Biochemist: One valine on a target helix, with a glutamate and a lysine as neighbours, sits beneath an aromatic ring of a designed minibinder. The target is an archaeal transcription elongation factor Spt5, or a domain of it.

Target: MNELPGEGNIFAIRTTIGQEKAVAEIIERRVKGSKDIDIRAILVPETLNGYVFIEAGSLKDVLTAASGIPHVRGQVSGKVKLEDIEHFITVKSQVEMISAGDVVEVIRGPFKGERATILRVDTSKEEVVLELIESPNPIPIRVHADYVKLVERRGEEEEEEEEE

Starting binder: DKYSLKMPVEPNSRLYILLKLKNNFFAVEVDITVTEDGKLKVRVTARNTDDDDDDPVVVEVEGDADGDYDLEFELEEKNGKPVLKVKLVKRQ

Predicted complex (target, then binder):
Amino acid sequence: MNELPGEGNIFAIRTTIGQEKAVAEIIERRVKGSKDIDIRAILVPETLNGYVFIEAGSLKDVLTAASGIPHVRGQVSGKVKLEDIEHFITVKSQVEMISAGDVVEVIRGPFKGERATILRVDTSKEEVVLELIESPNPIPIRVHADYVKLVERRGEEEEEEEEE
Amino acid sequence: DKYSLKMPVEPNSRLYILLKLKNNFFAVEVDITVTEDGKLKVRVTARNTDDDDDDPVVVEVEGDADGDYDLEFELEEKNGKPVLKVKLVKRQ
Repeated sequence: MNELPGEGNIFAIRTTIGQEKAVAEIIERRVKGSKDIDIRAILVPETLNGYVFIEAGSLKDVLTAASGIPHVRGQVSGKVKLEDIEHFITVKSQVEMISAGDVVEVIRGPFKGERATILRVDTSKEEVVLELIESPNPIPIRVHADYVKLVERRGEEEEEEEEE
Repeated sequence: DKYSLKMPVEPNSRLYILLKLKNNFFAVEVDITVTEDGKLKVRVTARNTDDDDDDPVVVEVEGDADGDYDLEFELEEKNGKPVLKVKLVKRQ
């Protein structure tokens, strides 16, 4: 018996990296005990940064449940197919999840352990061009996207370095 | 009433799921790791989010780190408590 979550409508919410679970739990508390909001499942693939997926009766249910929650950065208005969620969970390549300006760590090859900024992404070849952050002579390096992991998405602040 | 999920297994990954069954929410965690001896370890836990007093239900399954697997789990609610079945199915 296959009761796939894709039989309902699945939507995505963008969040601050690292806040995905917190957002999911706020939504759960908000809709717990409510008979008017049709939220069926909330999925947080913790290896996919910055997204929360919600199975709901409608987009209105998602918008209502997510209204005013801190760290929600935007809502994707289109439906997400179950196949797309399985792809995100089983990321065979990070190339679609990485953008220019992101900070990554090299996890394979001669630069393993080094941090780098992504200069550009080549989705057709599943490669990235990066520049080592600590190099005094920054030479662009082309590596396969599987050789890096995302550390910081562009536009998100590192809290440990800023105190006000 | 039950919730079923089939997903490809990715080593060193985690999935956190809040599921509604009837009038209950269940927190499910899927934690997929590779041990130092080359085993793929999948741990699935489930708890009712309203039930702080009960220990979570835990099911662990193992495979080879080099294997391609799908994870299948089913969650049922009985008397407010989760009933969890987990299978690790080798992909052909």

The valine is the target's Val31, and the ring is the binder's Phe25.

Structural biologist: Both the structures and the outcomes we discuss are computed: each effect is read from a prediction model's score for the interface, and no experiment has confirmed any of it. The binder lays its first three strands across the target. Strand two runs beside the target's edge strand, Arg40 to Pro45, while strand three faces the helix with Lys21, Glu25, Glu28, Val31 and Lys32.

Biochemist: Then start at that ring. Phe25, on strand three, packs against the target's Glu28, Val31 and Lys32. What does phenylalanine 25 to tyrosine do?

Structural biologist: It is a far poorer predicted binder, so the starting design remains the incumbent. The model no longer places residue 25 confidently against the target. Tyrosine is nearly the same size, so the likely problem is its polar hydroxyl at a spot that includes greasy Val31.

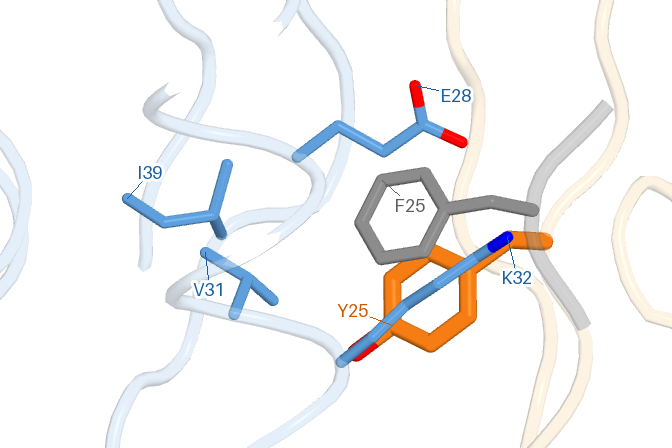
Close-up of phenylalanine 25 to tyrosine, old side chain gray and new one orange, with the target's Glu28, Val31, Lys32 and Ile39 in blue. In every panel, a dashed line is a polar contact in that particular model; a bond that most other predictions lack is treated as absent in the text.

Biochemist: Next is a pair: tyrosine 3 to tryptophan and lysine 20 to alanine. Tyr3, on strand one, packs on the target's Ala41. Lys20, on strand two, packs on the target's Arg40 and pairs with it backbone to backbone.

Structural biologist: Predicted binding is essentially unchanged, and the incumbent stays. Trp3 keeps Ala41 and adds the target's Pro5, while Ala20 keeps both of its contacts with Arg40. The backbone pairing doesn't depend on the lysine side chain, which may be why so little changes.

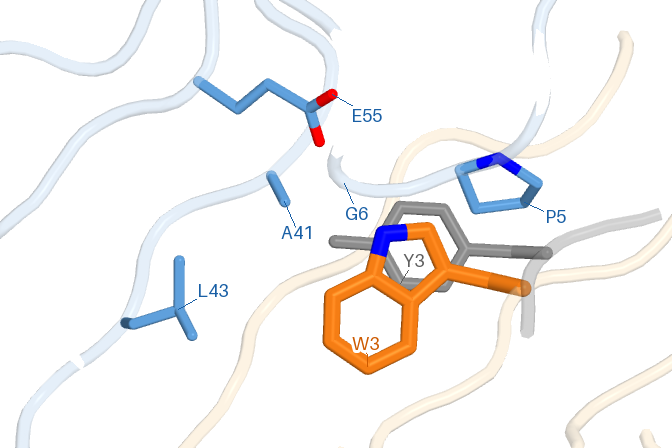
Close-up of tyrosine 3 to tryptophan, with the target's Pro5, Gly6, Ala41, Leu43 and Glu55.

Biochemist: Now tyrosine 16 to tryptophan. Tyr16, on strand two, packs on the target's Lys21 and Val44, hydrogen-bonds to Glu25, and pairs with Val44 through the backbone.

Structural biologist: This variant scores below the incumbent, which is kept. Trp16 still packs on Lys21 and Val44 and reaches the target's Ala24, but the hydrogen bond to Glu25 goes, and so does the packing of the binder's Thr49 on Glu28. The larger ring may simply fit less well here.

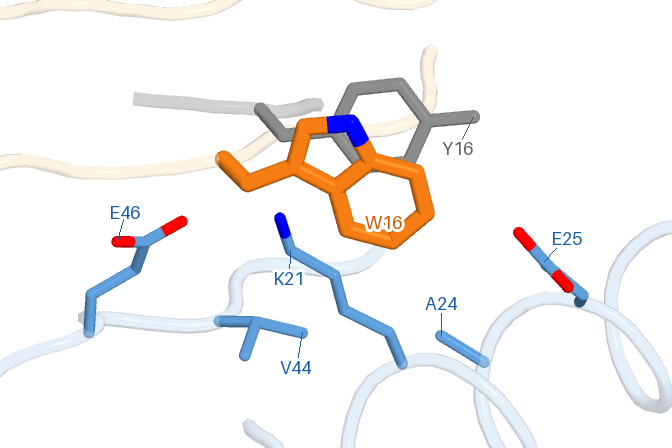
Close-up of tyrosine 16 to tryptophan, with the target's Lys21, Ala24, Glu25, Val44 and Glu46.

Biochemist: Another pair: phenylalanine 25 to glutamine and threonine 49 to tyrosine. Phe25 has the helix contacts already described. Thr49, in a loop, packs on the target's Glu28 and hydrogen-bonds to Glu28 and Lys32.

Structural biologist: The modelled interface deteriorates badly, and the incumbent is unchanged. Neither new residue is placed with confidence. Glutamine brings no aromatic surface to Val31, a plausible cause, but the pair can't show how much each substitution costs.

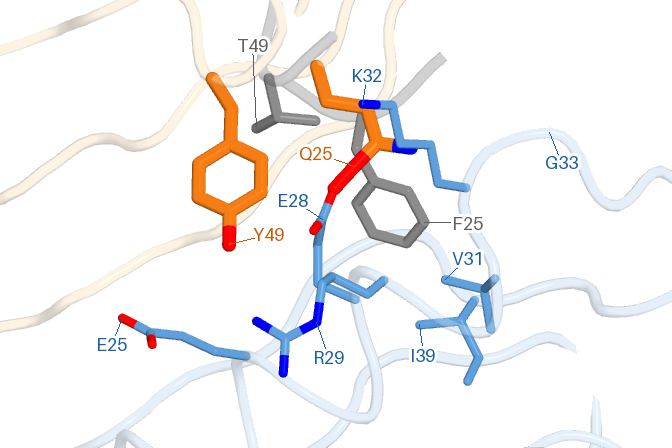
Close-up of phenylalanine 25 to glutamine and threonine 49 to tyrosine, with the target's Glu25, Glu28, Arg29, Val31, Lys32, Gly33 and Ile39.

Biochemist: What about lysine 6 to isoleucine with tyrosine 16 to histidine? Lys6, on strand one, only grazes the target's Glu86. Tyr16 makes the contacts listed before.

Structural biologist: Together they are expected to hurt, so neither is carried forward. Ile6 has a glancing contact with the target's Leu82. His16 keeps Lys21 and the backbone pairing, but trades its packing on Val44 and its bond to Glu25 for contacts with Glu46. Histidine is smaller and more polar than tyrosine, which may suit Val44 less, though the pair leaves the blame unassigned.

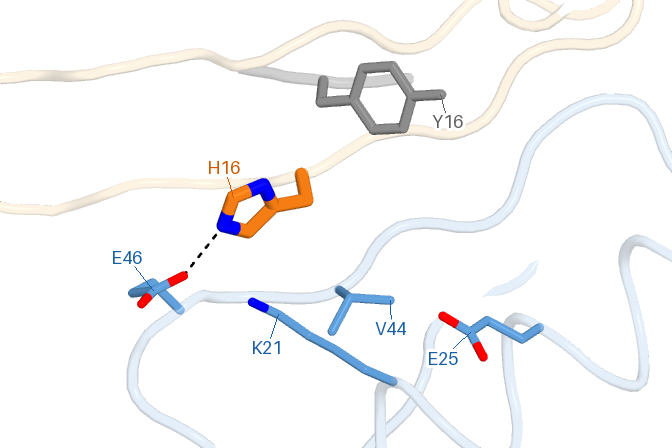
Close-up of tyrosine 16 to histidine, with the target's Lys21, Glu25, Val44 and Glu46.

Biochemist: Then serine 4 to arginine with phenylalanine 25 to tryptophan. Ser4, on strand one, lightly touches the target's first residues, including Glu3 and Leu4. Phe25 still sits on Glu28, Val31 and Lys32.

Structural biologist: This one is a better predicted binder and becomes the incumbent, with Arg4 and Trp25 both carried forward. Trp25 keeps all three helix contacts and adds the target's Ile39, while Arg4 makes only slight contact with Asn2 and Leu4. More aromatic surface at 25 probably helps, but the two substitutions aren't separated.

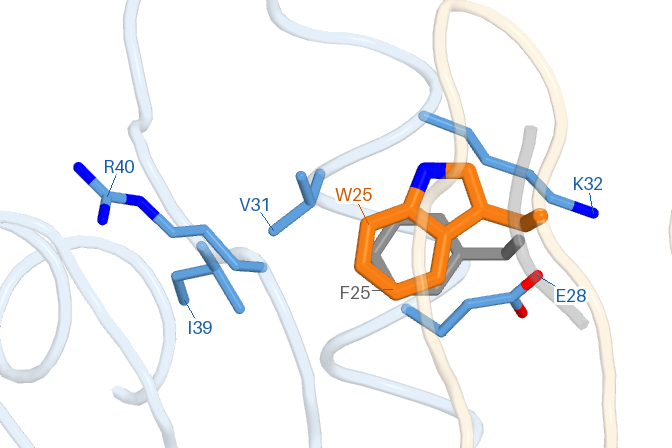
Close-up of phenylalanine 25 to tryptophan, with the target's Glu28, Val31, Lys32, Ile39 and Arg40.

Biochemist: On that background, leucine 19 to glutamate and threonine 49 to serine. Leu19, on strand two, packs on the target's Ala41. Thr49 hydrogen-bonds to Glu28 and Lys32.

Structural biologist: Predicted binding is greatly reduced, and the incumbent holds. Ser49 keeps both hydrogen bonds. Glu19 sits near the target's Glu55, and like charges repel, which makes it the likelier culprit. The binder's Tyr3 and Pro8 also lose packing, on Ala41 and Thr90.

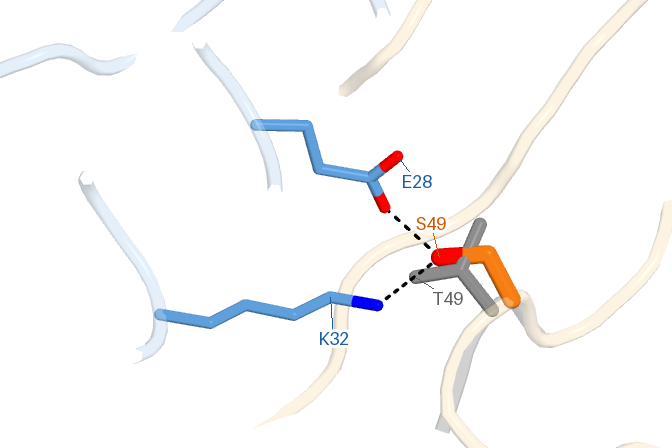
Close-up of threonine 49 to serine, the old binder laid onto the new pose, with the target's Glu28 and Lys32.

Biochemist: Tyrosine 3 to arginine, by itself. Tyr3 packs on Ala41, and the target's Glu55 is in the neighbourhood.

Structural biologist: The modelled interface improves, and Arg3 joins the incumbent. Its side chain forms a salt bridge with Glu55 and a hydrogen bond to the backbone of Arg40. The binder's Lys20 and Trp25 also gain packing on Arg40. The likely gain is a positive charge meeting a negative one.

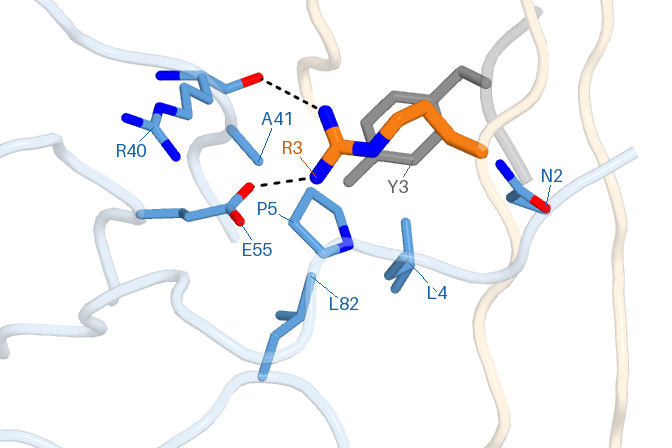
Close-up of tyrosine 3 to arginine, with the target's Asn2, Leu4, Pro5, Arg40, Ala41, Glu55 and Leu82.

Biochemist: Back to position 19, with leucine 19 to alanine. The leucine packs on Ala41.

Structural biologist: It scores below the incumbent and is dropped. Ala19 has only marginal contact with Arg40 and Ala41. The short side chain probably leaves too little greasy surface there.

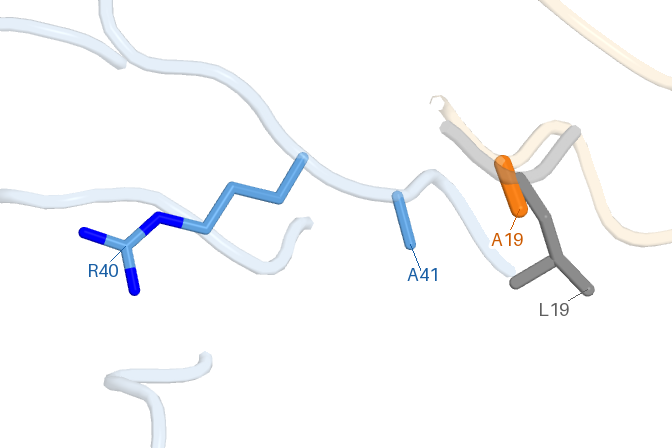
Close-up of leucine 19 to alanine, with the target's Arg40 and Ala41.

Biochemist: Two charge changes at once: arginine 3 to glutamate and tyrosine 16 to arginine. Arg3 holds Glu55 and the Arg40 backbone. Tyr16 now packs on Lys21, Glu25 and Val44, keeping its hydrogen bond to Glu25 and its backbone pairing.

Structural biologist: This is a much poorer predicted binder, and the incumbent stands. Neither residue gets a confident placement. Each substitution would bring like charges together, Glu3 with Glu55 and Arg16 with Lys21, but their shares can't be told apart.

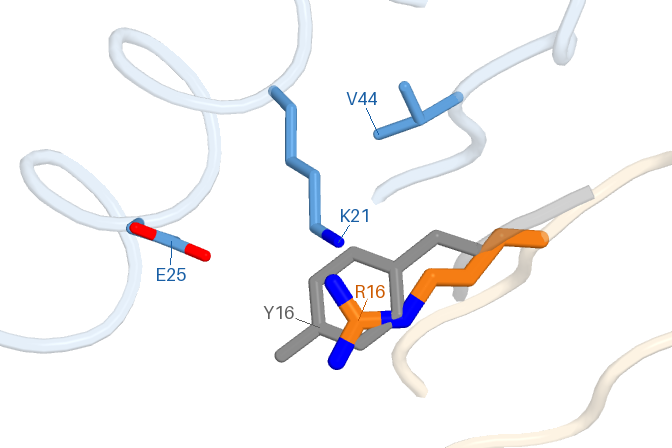
Close-up of tyrosine 16 to arginine, with the target's Lys21, Glu25 and Val44.

Biochemist: Arginine 14 to lysine is a milder swap. Arg14, on strand two, packs on the target's Glu46 and pairs with it through the backbone.

Structural biologist: The score barely moves, so the incumbent keeps its arginine. Lys14 makes the same contacts, and it carries the same positive charge beside Glu46.

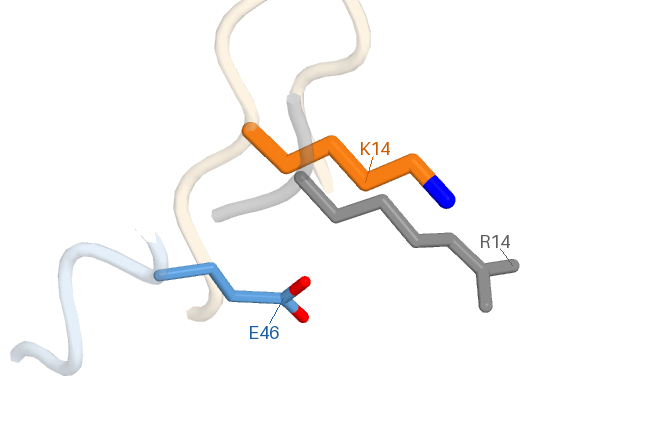
Close-up of arginine 14 to lysine, with the target's Glu46.

Biochemist: Does position 3 need its charge? Take arginine 3 to methionine, which gives up the salt bridge with Glu55.

Structural biologist: The drop in predicted binding is large, and Arg3 stays in the incumbent. Met3 finds no steady contact with the target. Lys20 loses its packing on Arg40, and the binder's Glu29 loses its salt bridge with Lys21. An uncharged side chain can't pair with Glu55, the probable root of the loss.

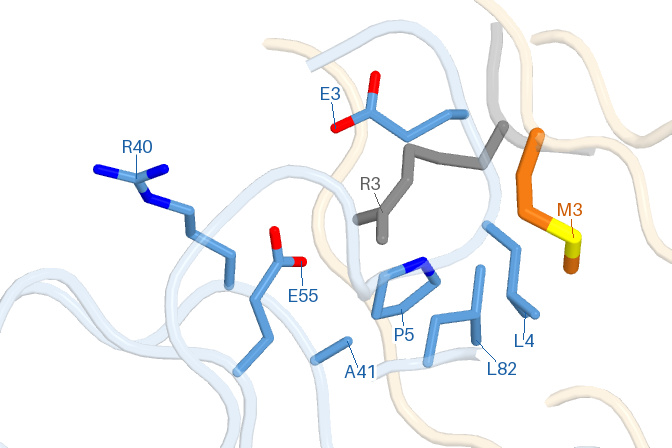
Close-up of arginine 3 to methionine, with the target's Glu3, Leu4, Pro5, Arg40, Ala41, Glu55 and Leu82.

Biochemist: Lysine 20 to phenylalanine, then. Lys20 packs on Arg40 and shares a backbone pairing with it.

Structural biologist: The substitution is expected to hurt, and the incumbent is retained. Phe20 shows the same contacts as the lysine, so they don't explain the result.

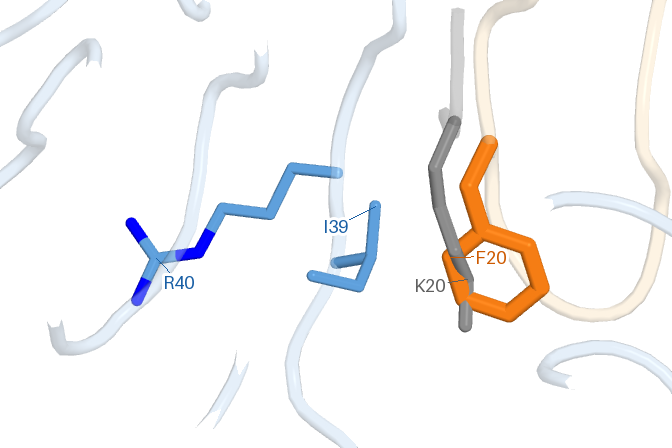
Close-up of lysine 20 to phenylalanine, with the target's Ile39 and Arg40.

Biochemist: Leucine 5 to isoleucine with serine 13 to threonine. Leu5, on strand one, brushes the target's Leu4 and Leu43. Ser13, on strand two, brushes Thr47.

Structural biologist: No real change in predicted binding, so neither is adopted. Ile5 loses its light contacts, while Thr13 packs on the target's Ile89. Both residues sit at the margin of the interface, which may be why little shifts.

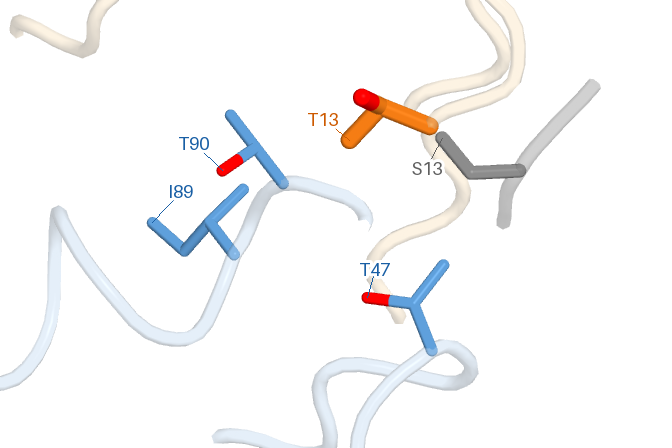
Close-up of serine 13 to threonine, with the target's Thr47, Ile89 and Thr90.

Biochemist: Arginine 3 to tyrosine with proline 8 to lysine. Arg3 has its salt bridge and hydrogen bond. Pro8, on strand one, packs on the target's Glu86.

Structural biologist: The pair scores below the incumbent, which is unchanged. Tyr3 packs on Ala41 and hydrogen-bonds to Glu55, and Lys8 adds a backbone hydrogen bond to Glu86. However, Lys20 and Trp25 lose their packing on Arg40. Losing the charge opposite Glu55 is a likely factor, though Lys8 could contribute.

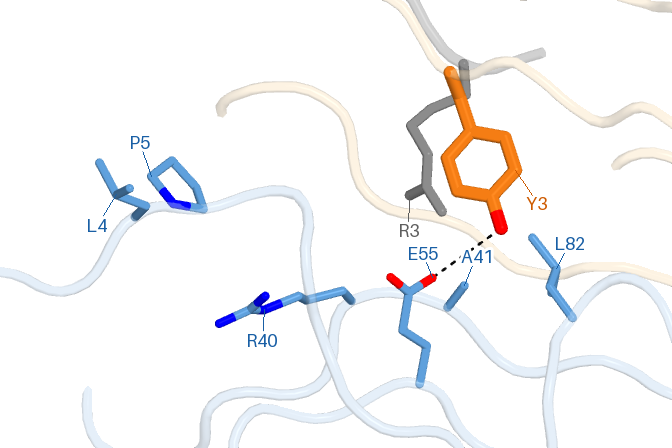
Close-up of arginine 3 to tyrosine, with the target's Leu4, Pro5, Arg40, Ala41, Glu55 and Leu82.

Biochemist: Tryptophan 25 to histidine. The tryptophan spans Glu28, Val31, Lys32, Ile39 and Arg40.

Structural biologist: The modelled interface deteriorates sharply, and Trp25 remains. His25 has no confident placement. It is a smaller, more polar ring, probably a poor substitute beside Val31 and Ile39.

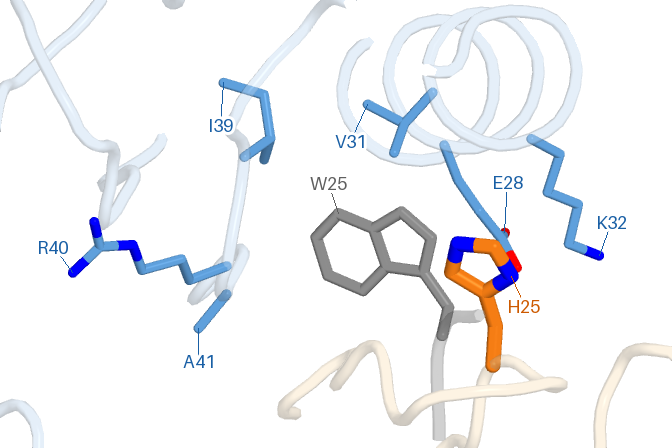
Close-up of tryptophan 25 to histidine, with the target's Glu28, Val31, Lys32, Ile39, Arg40 and Ala41.

Biochemist: Tyrosine 16 to histidine returns, now alone. Tyr16 packs on Lys21, Glu25 and Val44 and bonds to Glu25.

Structural biologist: It falls far below the incumbent, which keeps its tyrosine. His16 retains Lys21 and the backbone pairing, but not the packing on Val44 or any contact with Glu25. Glu29 also loses its salt bridge with Lys21. The smaller, more polar ring again looks ill-suited.

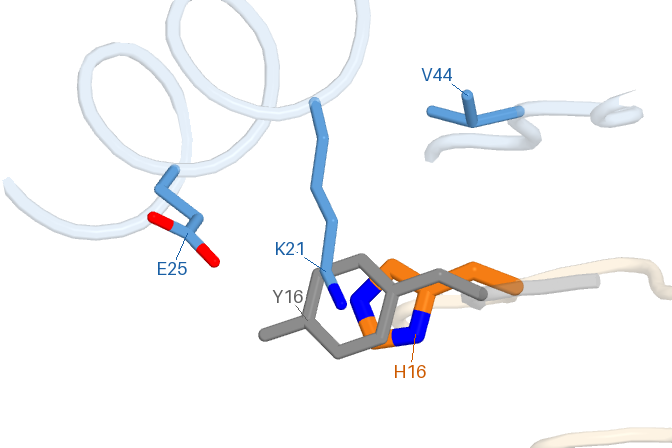
Close-up of tyrosine 16 to histidine, with the target's Lys21, Glu25 and Val44.

Biochemist: And tyrosine 16 to phenylalanine, which removes only the hydroxyl that could bond to Glu25?

Structural biologist: Predicted binding is about the same, so the incumbent stays as it is. Phe16 still packs on Lys21 and Val44 and keeps the backbone pairing. The hydrogen bond to Glu25 therefore seems to add little; the ring appears to matter more.

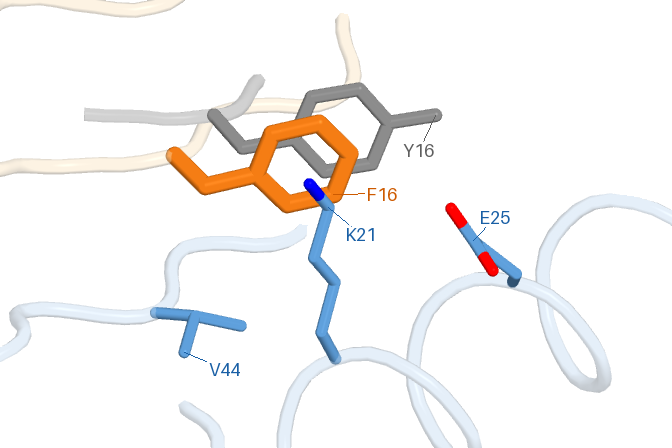
Close-up of tyrosine 16 to phenylalanine, with the target's Lys21, Glu25 and Val44.

Biochemist: Which design stands at the end?

Structural biologist: The one with Arg3, Arg4 and Trp25, predicted to be a far better binder than the start. In its final model, Arg4 also forms a salt bridge with the target's Glu3.

Final binder: DKRRLKMPVEPNSRLYILLKLKNNWFAVEVDITVTEDGKLKVRVTARNTDDDDDDPVVVEVEGDADGDYDLEFELEEKNGKPVLKVKLVKRQ

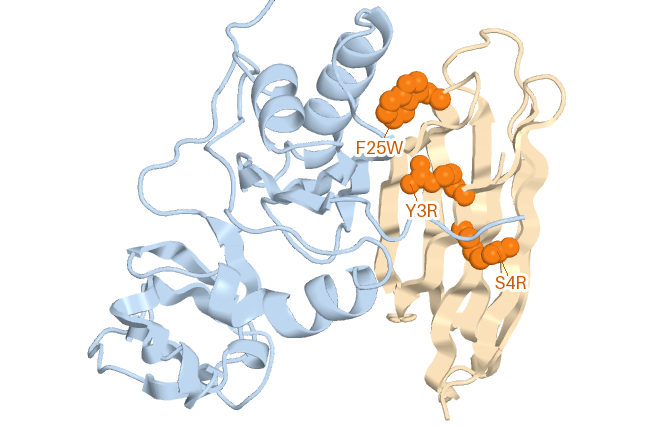
The whole final complex, target pale blue and binder pale orange, with the side chains that differ from the start as orange spheres.

Biochemist: So what does this target want from a binder?

Structural biologist: At position 25, the predictions favor a large, greasy aromatic against Val31 and Ile39: tryptophan or phenylalanine, not tyrosine, histidine or glutamine. At 3, they favor arginine facing Glu55. Tyrosine is workable but weaker, methionine fares badly, and glutamate looks unwise, though it was only modelled alongside another change.

Biochemist: And strand two?

Structural biologist: Position 16 wants a mid-sized aromatic, tyrosine or phenylalanine, over Lys21 and Val44; tryptophan and histidine score lower, and arginine came only in a poor pair. Position 19 wants leucine's bulk on Ala41, and an acid near Glu55 is best avoided. Position 14 accepts either arginine or lysine beside Glu46. At 20, phenylalanine is disfavored, while alanine appears tolerated, on the evidence of one paired variant.

Biochemist: What stays open?

Structural biologist: Arg4's own contribution, because it arrives with Trp25. Thr49's hydrogen bonds to Glu28 and Lys32 look worth keeping, but that position never changes alone. The same caution covers Pro8. The salt bridges from Glu29 to Lys21 and from Asp50 to Lys32 match charges sensibly, yet no variant tests either residue directly.